The target is an archaeal zinc-binding protein.

Target sequence: MDEKKKCSCSSSDVRVVACSGACNVGQIANQAAVDLSKEDVAGFFCLAAVAAHIEAMVKSAREAGMMISIDGCPVQCAAKTLQHLEIEPAIQIIVTELGIEKTQDLSIDQDVCSKVVEQVKEELAA

Starting binder sequence: GEKERARELGLQGRALLLEAMRNGGSPEEIEEFVRVAEQLTERQQRLIYRVTRQNAKLNPSFAAAARRLLARIEAAMARRAQ

Computed backbone of the complex, before any changes:
Amino acid sequence: MDEKKKCSCSSSDVRVVACSGACNVGQIANQAAVDLSKEDVAGFFCLAAVAAHIEAMVKSAREAGMMISIDGCPVQCAAKTLQHLEIEPAIQIIVTELGIEKTQDLSIDQDVCSKVVEQVKEELAA
Amino acid sequence: GEKERARELGLQGRALLLEAMRNGGSPEEIEEFVRVAEQLTERQQRLIYRVTRQNAKLNPSFAAAARRLLARIEAAMARRAQ
Repeated sequence: MDEKKKCSCSSSDVRVVACSGACNVGQIANQAAVDLSKEDVAGFFCLAAVAAHIEAMVKSAREAGMMISIDGCPVQCAAKTLQHLEIEPAIQIIVTELGIEKTQDLSIDQDVCSKVVEQVKEELAA
Repeated sequence: GEKERARELGLQGRALLLEAMRNGGSPEEIEEFVRVAEQLTERQQRLIYRVTRQNAKLNPSFAAAARRLLARIEAAMARRAQ
């Protein structure tokens, strides 16, 4: 119930989804969302369940206090999936707009993931 | 400096907003939020406006508090526009 003395209004009310693109920037987006969840900045939420219109998950997504989307590229699969449910992400990050080049390499550079994580934190603070 | 203070207020404002909506928006919580909201930058005010409006529309648990808070956010934004 009352675990770890977390502020009840911080990470549990803020959620993040990420695209699952088959390129470096999509993998980076997903890993950044994982990292944000590990740091208790935002709870990682399953985009696939939303896209599949799983009723309980759609209801849960609409009940998020604040939603963040991280997409690898300007196609914006994560943001558009939320918008199909009338959920506008409060913060939208596109990894390529941070100056990260899209490649077909699926390897994840952790320094780049950290850059994305820090950008989310800056947007939350801005 | 001024940038760091604005950043701290932005984080505080978002936390107070979410807490107020979660708790049902007591008068004390709303007034504490409003004091911070009036000090936010225009960008930060637009963010809390969008978040609150969406919760009023989509989130049954937060909706009543969100509607009350939304009116106060609109008032704060209107004062900035003067």

All structures and effects on binding described here are computed predictions, with no experiment behind them.

The first candidate combines two binder substitutions, R7S in helix 1 and Q44W in helix 3. R7 forms a salt bridge with target E122 and rests against A125, while Q44 hydrogen-bonds to the target backbone at A125 and A126. The pair scores far below the starting binder, which remains the working design. No reliable binding mode emerges. Lost charge pairing or crowding by tryptophan could be responsible.

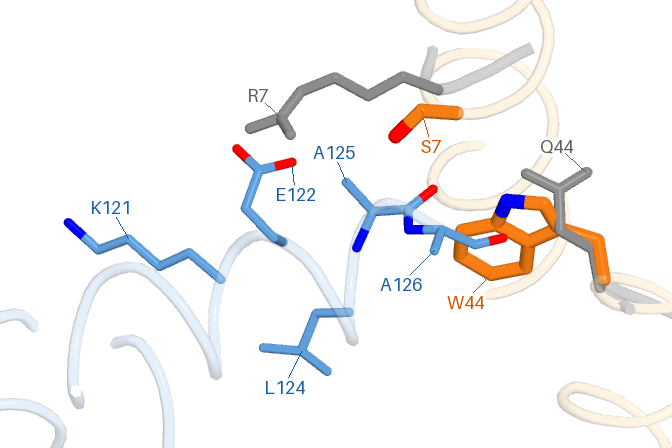
R7S and Q44W overlaid on the earlier pose near target E122, A125 and A126, with old side chains gray, new ones orange and target residues blue. In every panel, a dashed line is a polar contact in that particular model; the description keeps to bonds found in a majority of the models.

P60A replaces a helix 4 proline that only grazes target E63. The candidate scores far below the working design, and its placement is uncertain. So faint a contact does not explain the drop, though proline's rigidity may shape the turn into helix 4.

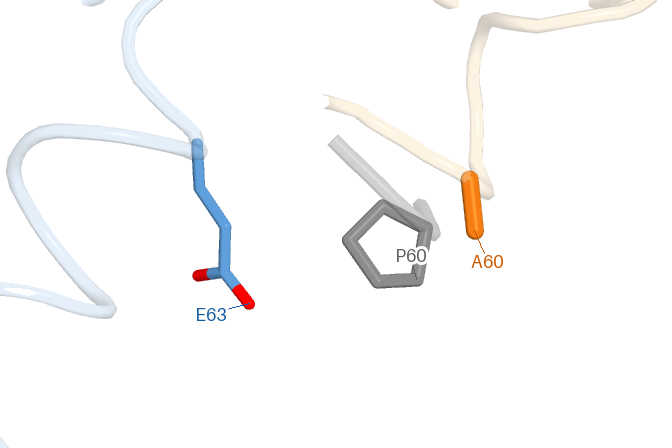
P60A beside target E63.

In helix 1, L18H changes a leucine lying against target D13 and G65. It scores far below the working design, with no convincing docked arrangement. Histidine is probably too polar for a site that suits a hydrophobic side chain.

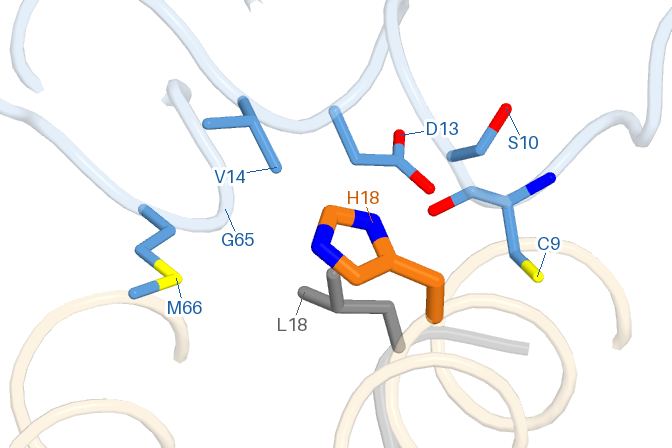
L18H overlaid on the earlier pose near target D13, V14, G65 and M66.

F62Y adds a hydroxyl to a helix 4 ring that leans on target G65. This candidate scores above the working design and replaces it. Tyrosine trades that contact for a hydrogen bond to target D13, while binder Q44 loses its bond to the target's A126 backbone. A larger aromatic side chain with some polarity may fit better beside the acidic D13.

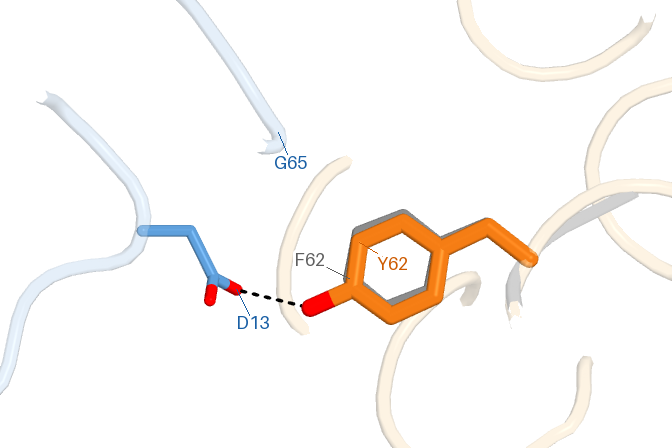
F62Y with target D13 and G65.

L47Q alters a helix 3 leucine nestled against target M66 and A90. The result scores far below the working design and cannot be placed reliably. An amide likely pays a price for shedding water between these nonpolar side chains.

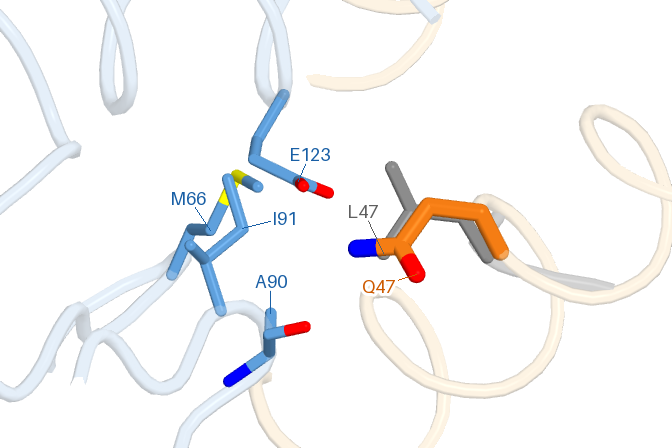
L47Q overlaid on the earlier pose near target M66 and A90.

The next candidate pairs L11E with R14L in helix 1. L11 touches target A125, and R14 lies along target M66 and L124, hydrogen-bonding to the latter's backbone. Together they score far below the working design, leaving the complex poorly defined. A carboxylate beside nonpolar A125 is a plausible cause, but this candidate alone cannot separate the substitutions.

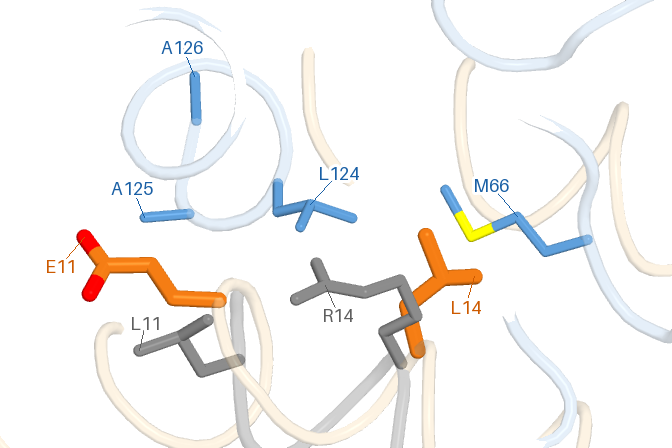
L11E and R14L overlaid on the earlier pose near target M66, L124 and A125.

N55D changes a helix 3 asparagine that sits against target G65 and hydrogen-bonds to its backbone. It scores far below the working design, and no dependable pose is found. Aspartate has nearly the same shape but no side-chain donor, so it may leave a negative charge facing a backbone carbonyl.

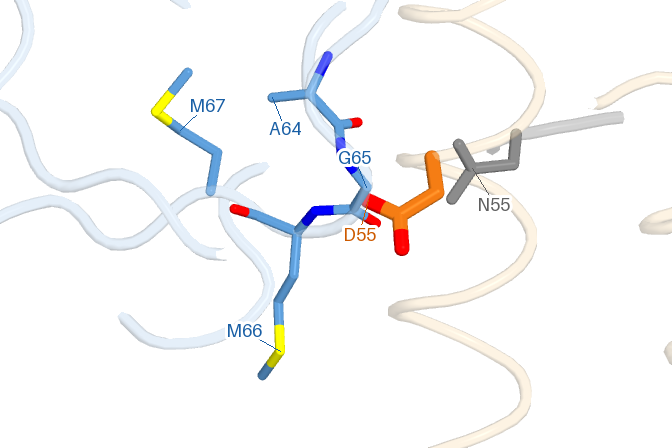
N55D overlaid on the earlier pose near target A64, G65 and M66.

A6S and L18F come together in helix 1, where A6 has no persistent target contact and L18 meets target D13 and G65. The candidate scores above the working design, and both substitutions are carried forward. F18 keeps the leucine's contacts and adds target V14 and M66, S6 stays off the interface, and binder P60 settles against target E63. Broader hydrophobic coverage by the ring is a likely explanation, although neither substitution is tested alone.

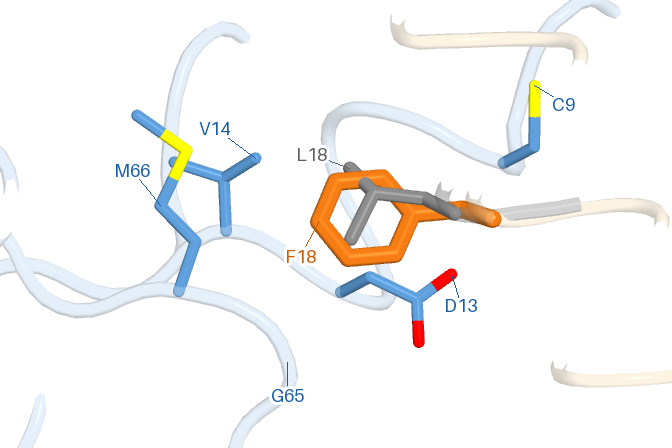
L18F among target D13, V14, G65 and M66.

Q44Y replaces the glutamine that hydrogen-bonds to the backbone of target A125 and touches A126. This scores far below the working design, without a trustworthy binding mode. As may also be true of tryptophan, a bulky ring seems unable to reproduce the slender amide's fit against the end of the target chain.

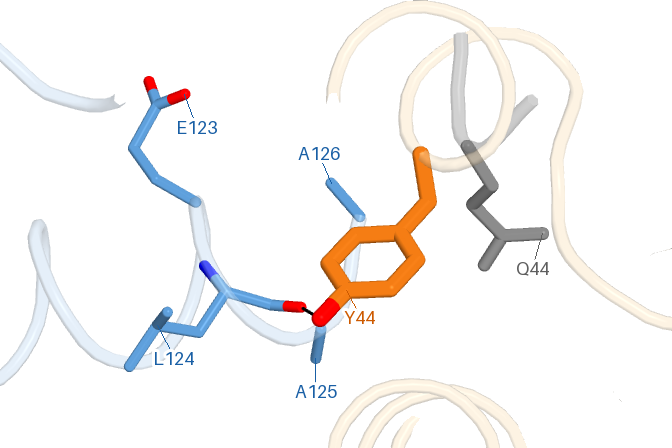
Q44Y near target L124, A125 and A126.

R14L now appears alone, removing the arginine that contacts target M66 and L124 and bonds to the L124 backbone. It scores above the working design and is kept. L14 touches only L124. Binder L11 gains contact with target L124 and binder F18 sits more steadily on target V14, while binder L47 loses target M66. A compact hydrophobic residue may seat helix 1 better, outweighing the lost hydrogen bond. This points to L11E as the trouble in the earlier pair, though the binder has since changed at positions 6 and 18.

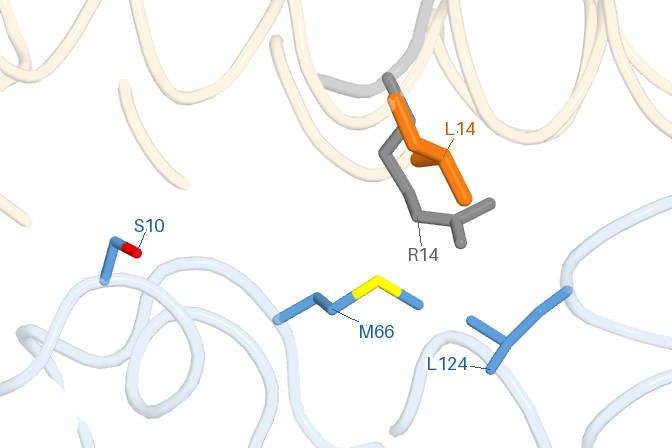
R14L with target M66 and L124.

In helix 4, S61R lengthens a serine that makes no lasting target contact. The candidate scores about level with the working design and is not retained. R61 reaches target E63 and binder N59 meets target R62, but binder P60 loses its contact with E63. These shifts may simply cancel.

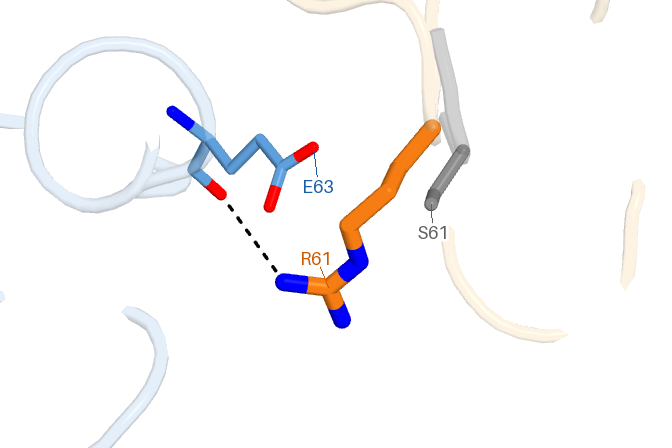
S61R beside target E63.

N55S shortens the asparagine bonded to the backbone of target G65. It scores below the working design. Serine only brushes target A64 and G65, and binder Y62 loses its hydrogen bond to target D13. Taken with N55D, this suggests that the position needs both the reach and the donor group of asparagine.

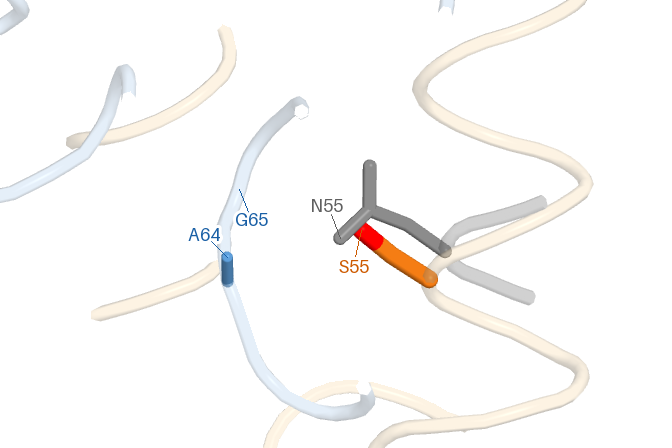
N55S with target A64 and G65.

Y62W exchanges the tyrosine that hydrogen-bonds to target D13 for a larger ring system. The two versions score about the same, so tyrosine stays. W62 rests on target G65, and binder N55 loses its packing there. The D13 bond thus appears dispensable, perhaps because extra aromatic surface compensates.

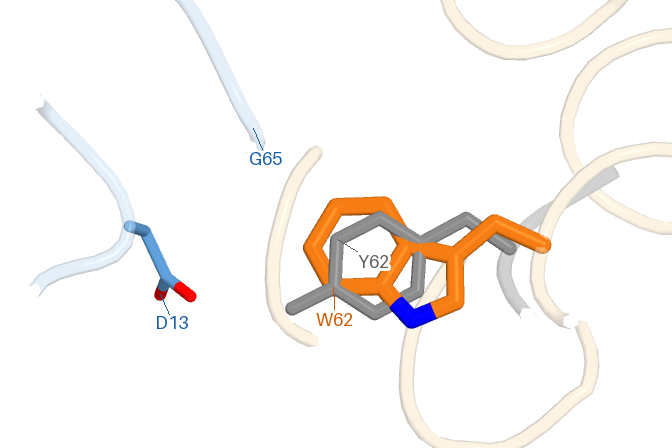
Y62W with target D13 and G65.

K3E in helix 1 and A76V in helix 4 change residues with no regular target contact. The candidate scores on a par with the working design, and neither is adopted. The new side chains also stay off the interface, which probably explains why even a charge reversal is tolerated.

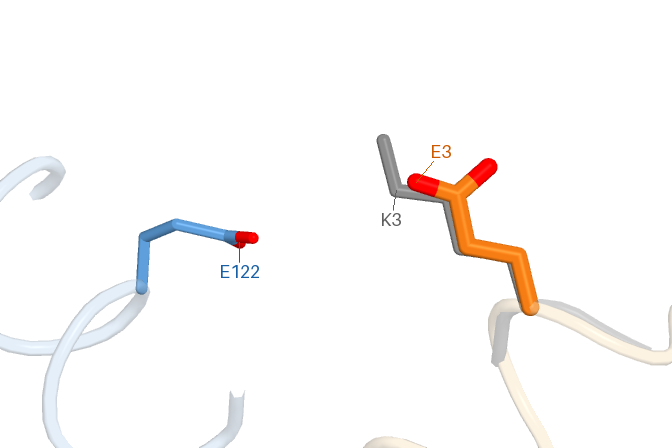
K3E with target E122.

L58V trims a helix 3 leucine that touches target R62 and I87. It scores roughly even with the working design, which keeps leucine. Valine holds R62 but loses I87, and binder P60 slips off target E63. In possible compensation, binder L47 reaches target L124, binder N59 meets target R62, and binder Q54 bonds to the backbone of target E86.

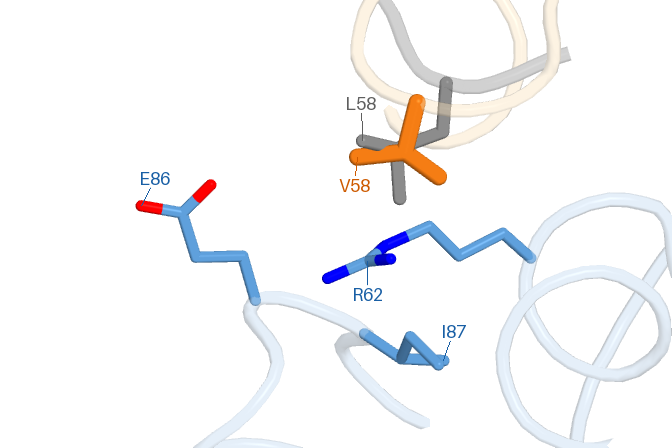
L58V near target R62, E86 and I87.

R43K swaps a helix 3 arginine that forms a salt bridge with target E123 and lies against A126. The score is essentially unchanged, and arginine remains. Lysine preserves both contacts, suggesting that either long, positive side chain serves.

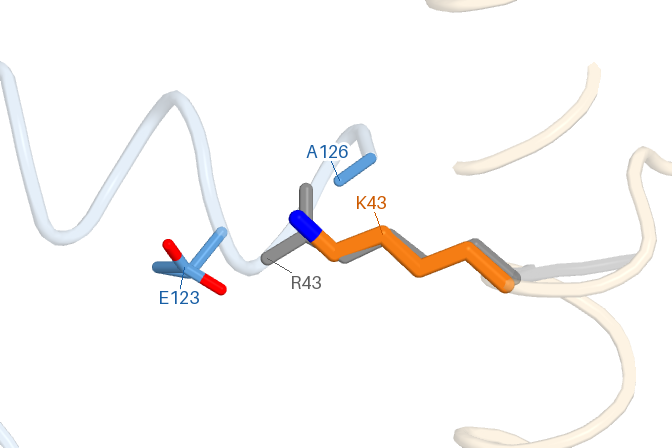
R43K with target E123 and A126.

The best design carries A6S, R14L, L18F and F62Y. It scores far above the starting binder, and its interface is predicted with confidence.

Final binder sequence: GEKERSRELGLQGLALLFEAMRNGGSPEEIEEFVRVAEQLTERQQRLIYRVTRQNAKLNPSYAAAARRLLARIEAAMARRAQ

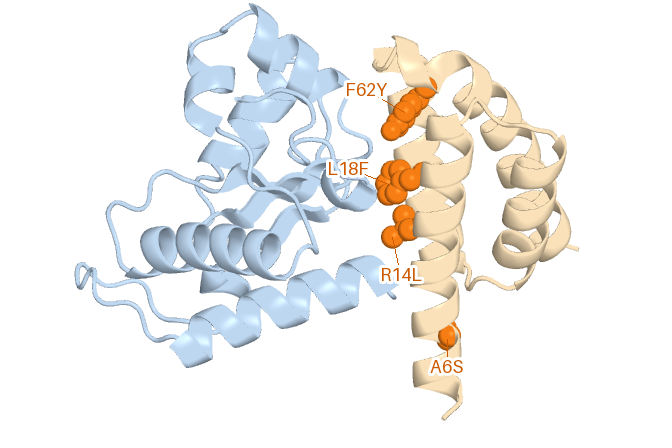
The final complex, with the target pale blue, the binder pale orange and side chains that differ from the start as orange spheres.

The predictions favor a hydrophobic face on binder helix 1, with leucines at 11 and 14 against target L124, and phenylalanine at 18 spanning target D13, V14, G65 and M66. Helix 3 adds V51 against target M66 and prefers leucine to glutamine at 47, even though L47 has no steady contact in the final model. Around this patch, binder R7, R22 and R43 pair with target E122, D13 and E123, respectively, and lysine does about as well at 43.

The target's exposed backbone is met by hydrogen bonds from binder Q44, R50, Q54, N55 and N59. At the two positions tested, 44 and 55, the original amides are favored. The models also prefer proline at binder position 60 and tyrosine or tryptophan at 62, while tolerating the substitutions tried at 3, 58, 61 and 76.

For predicted binding, the changes to avoid are polar side chains at 18 or 47, bulky rings at 44, an acidic or shorter residue at 55, and loss of the proline. Glutamate at 11 and serine at 7 are also suspect, though each appears only alongside another substitution.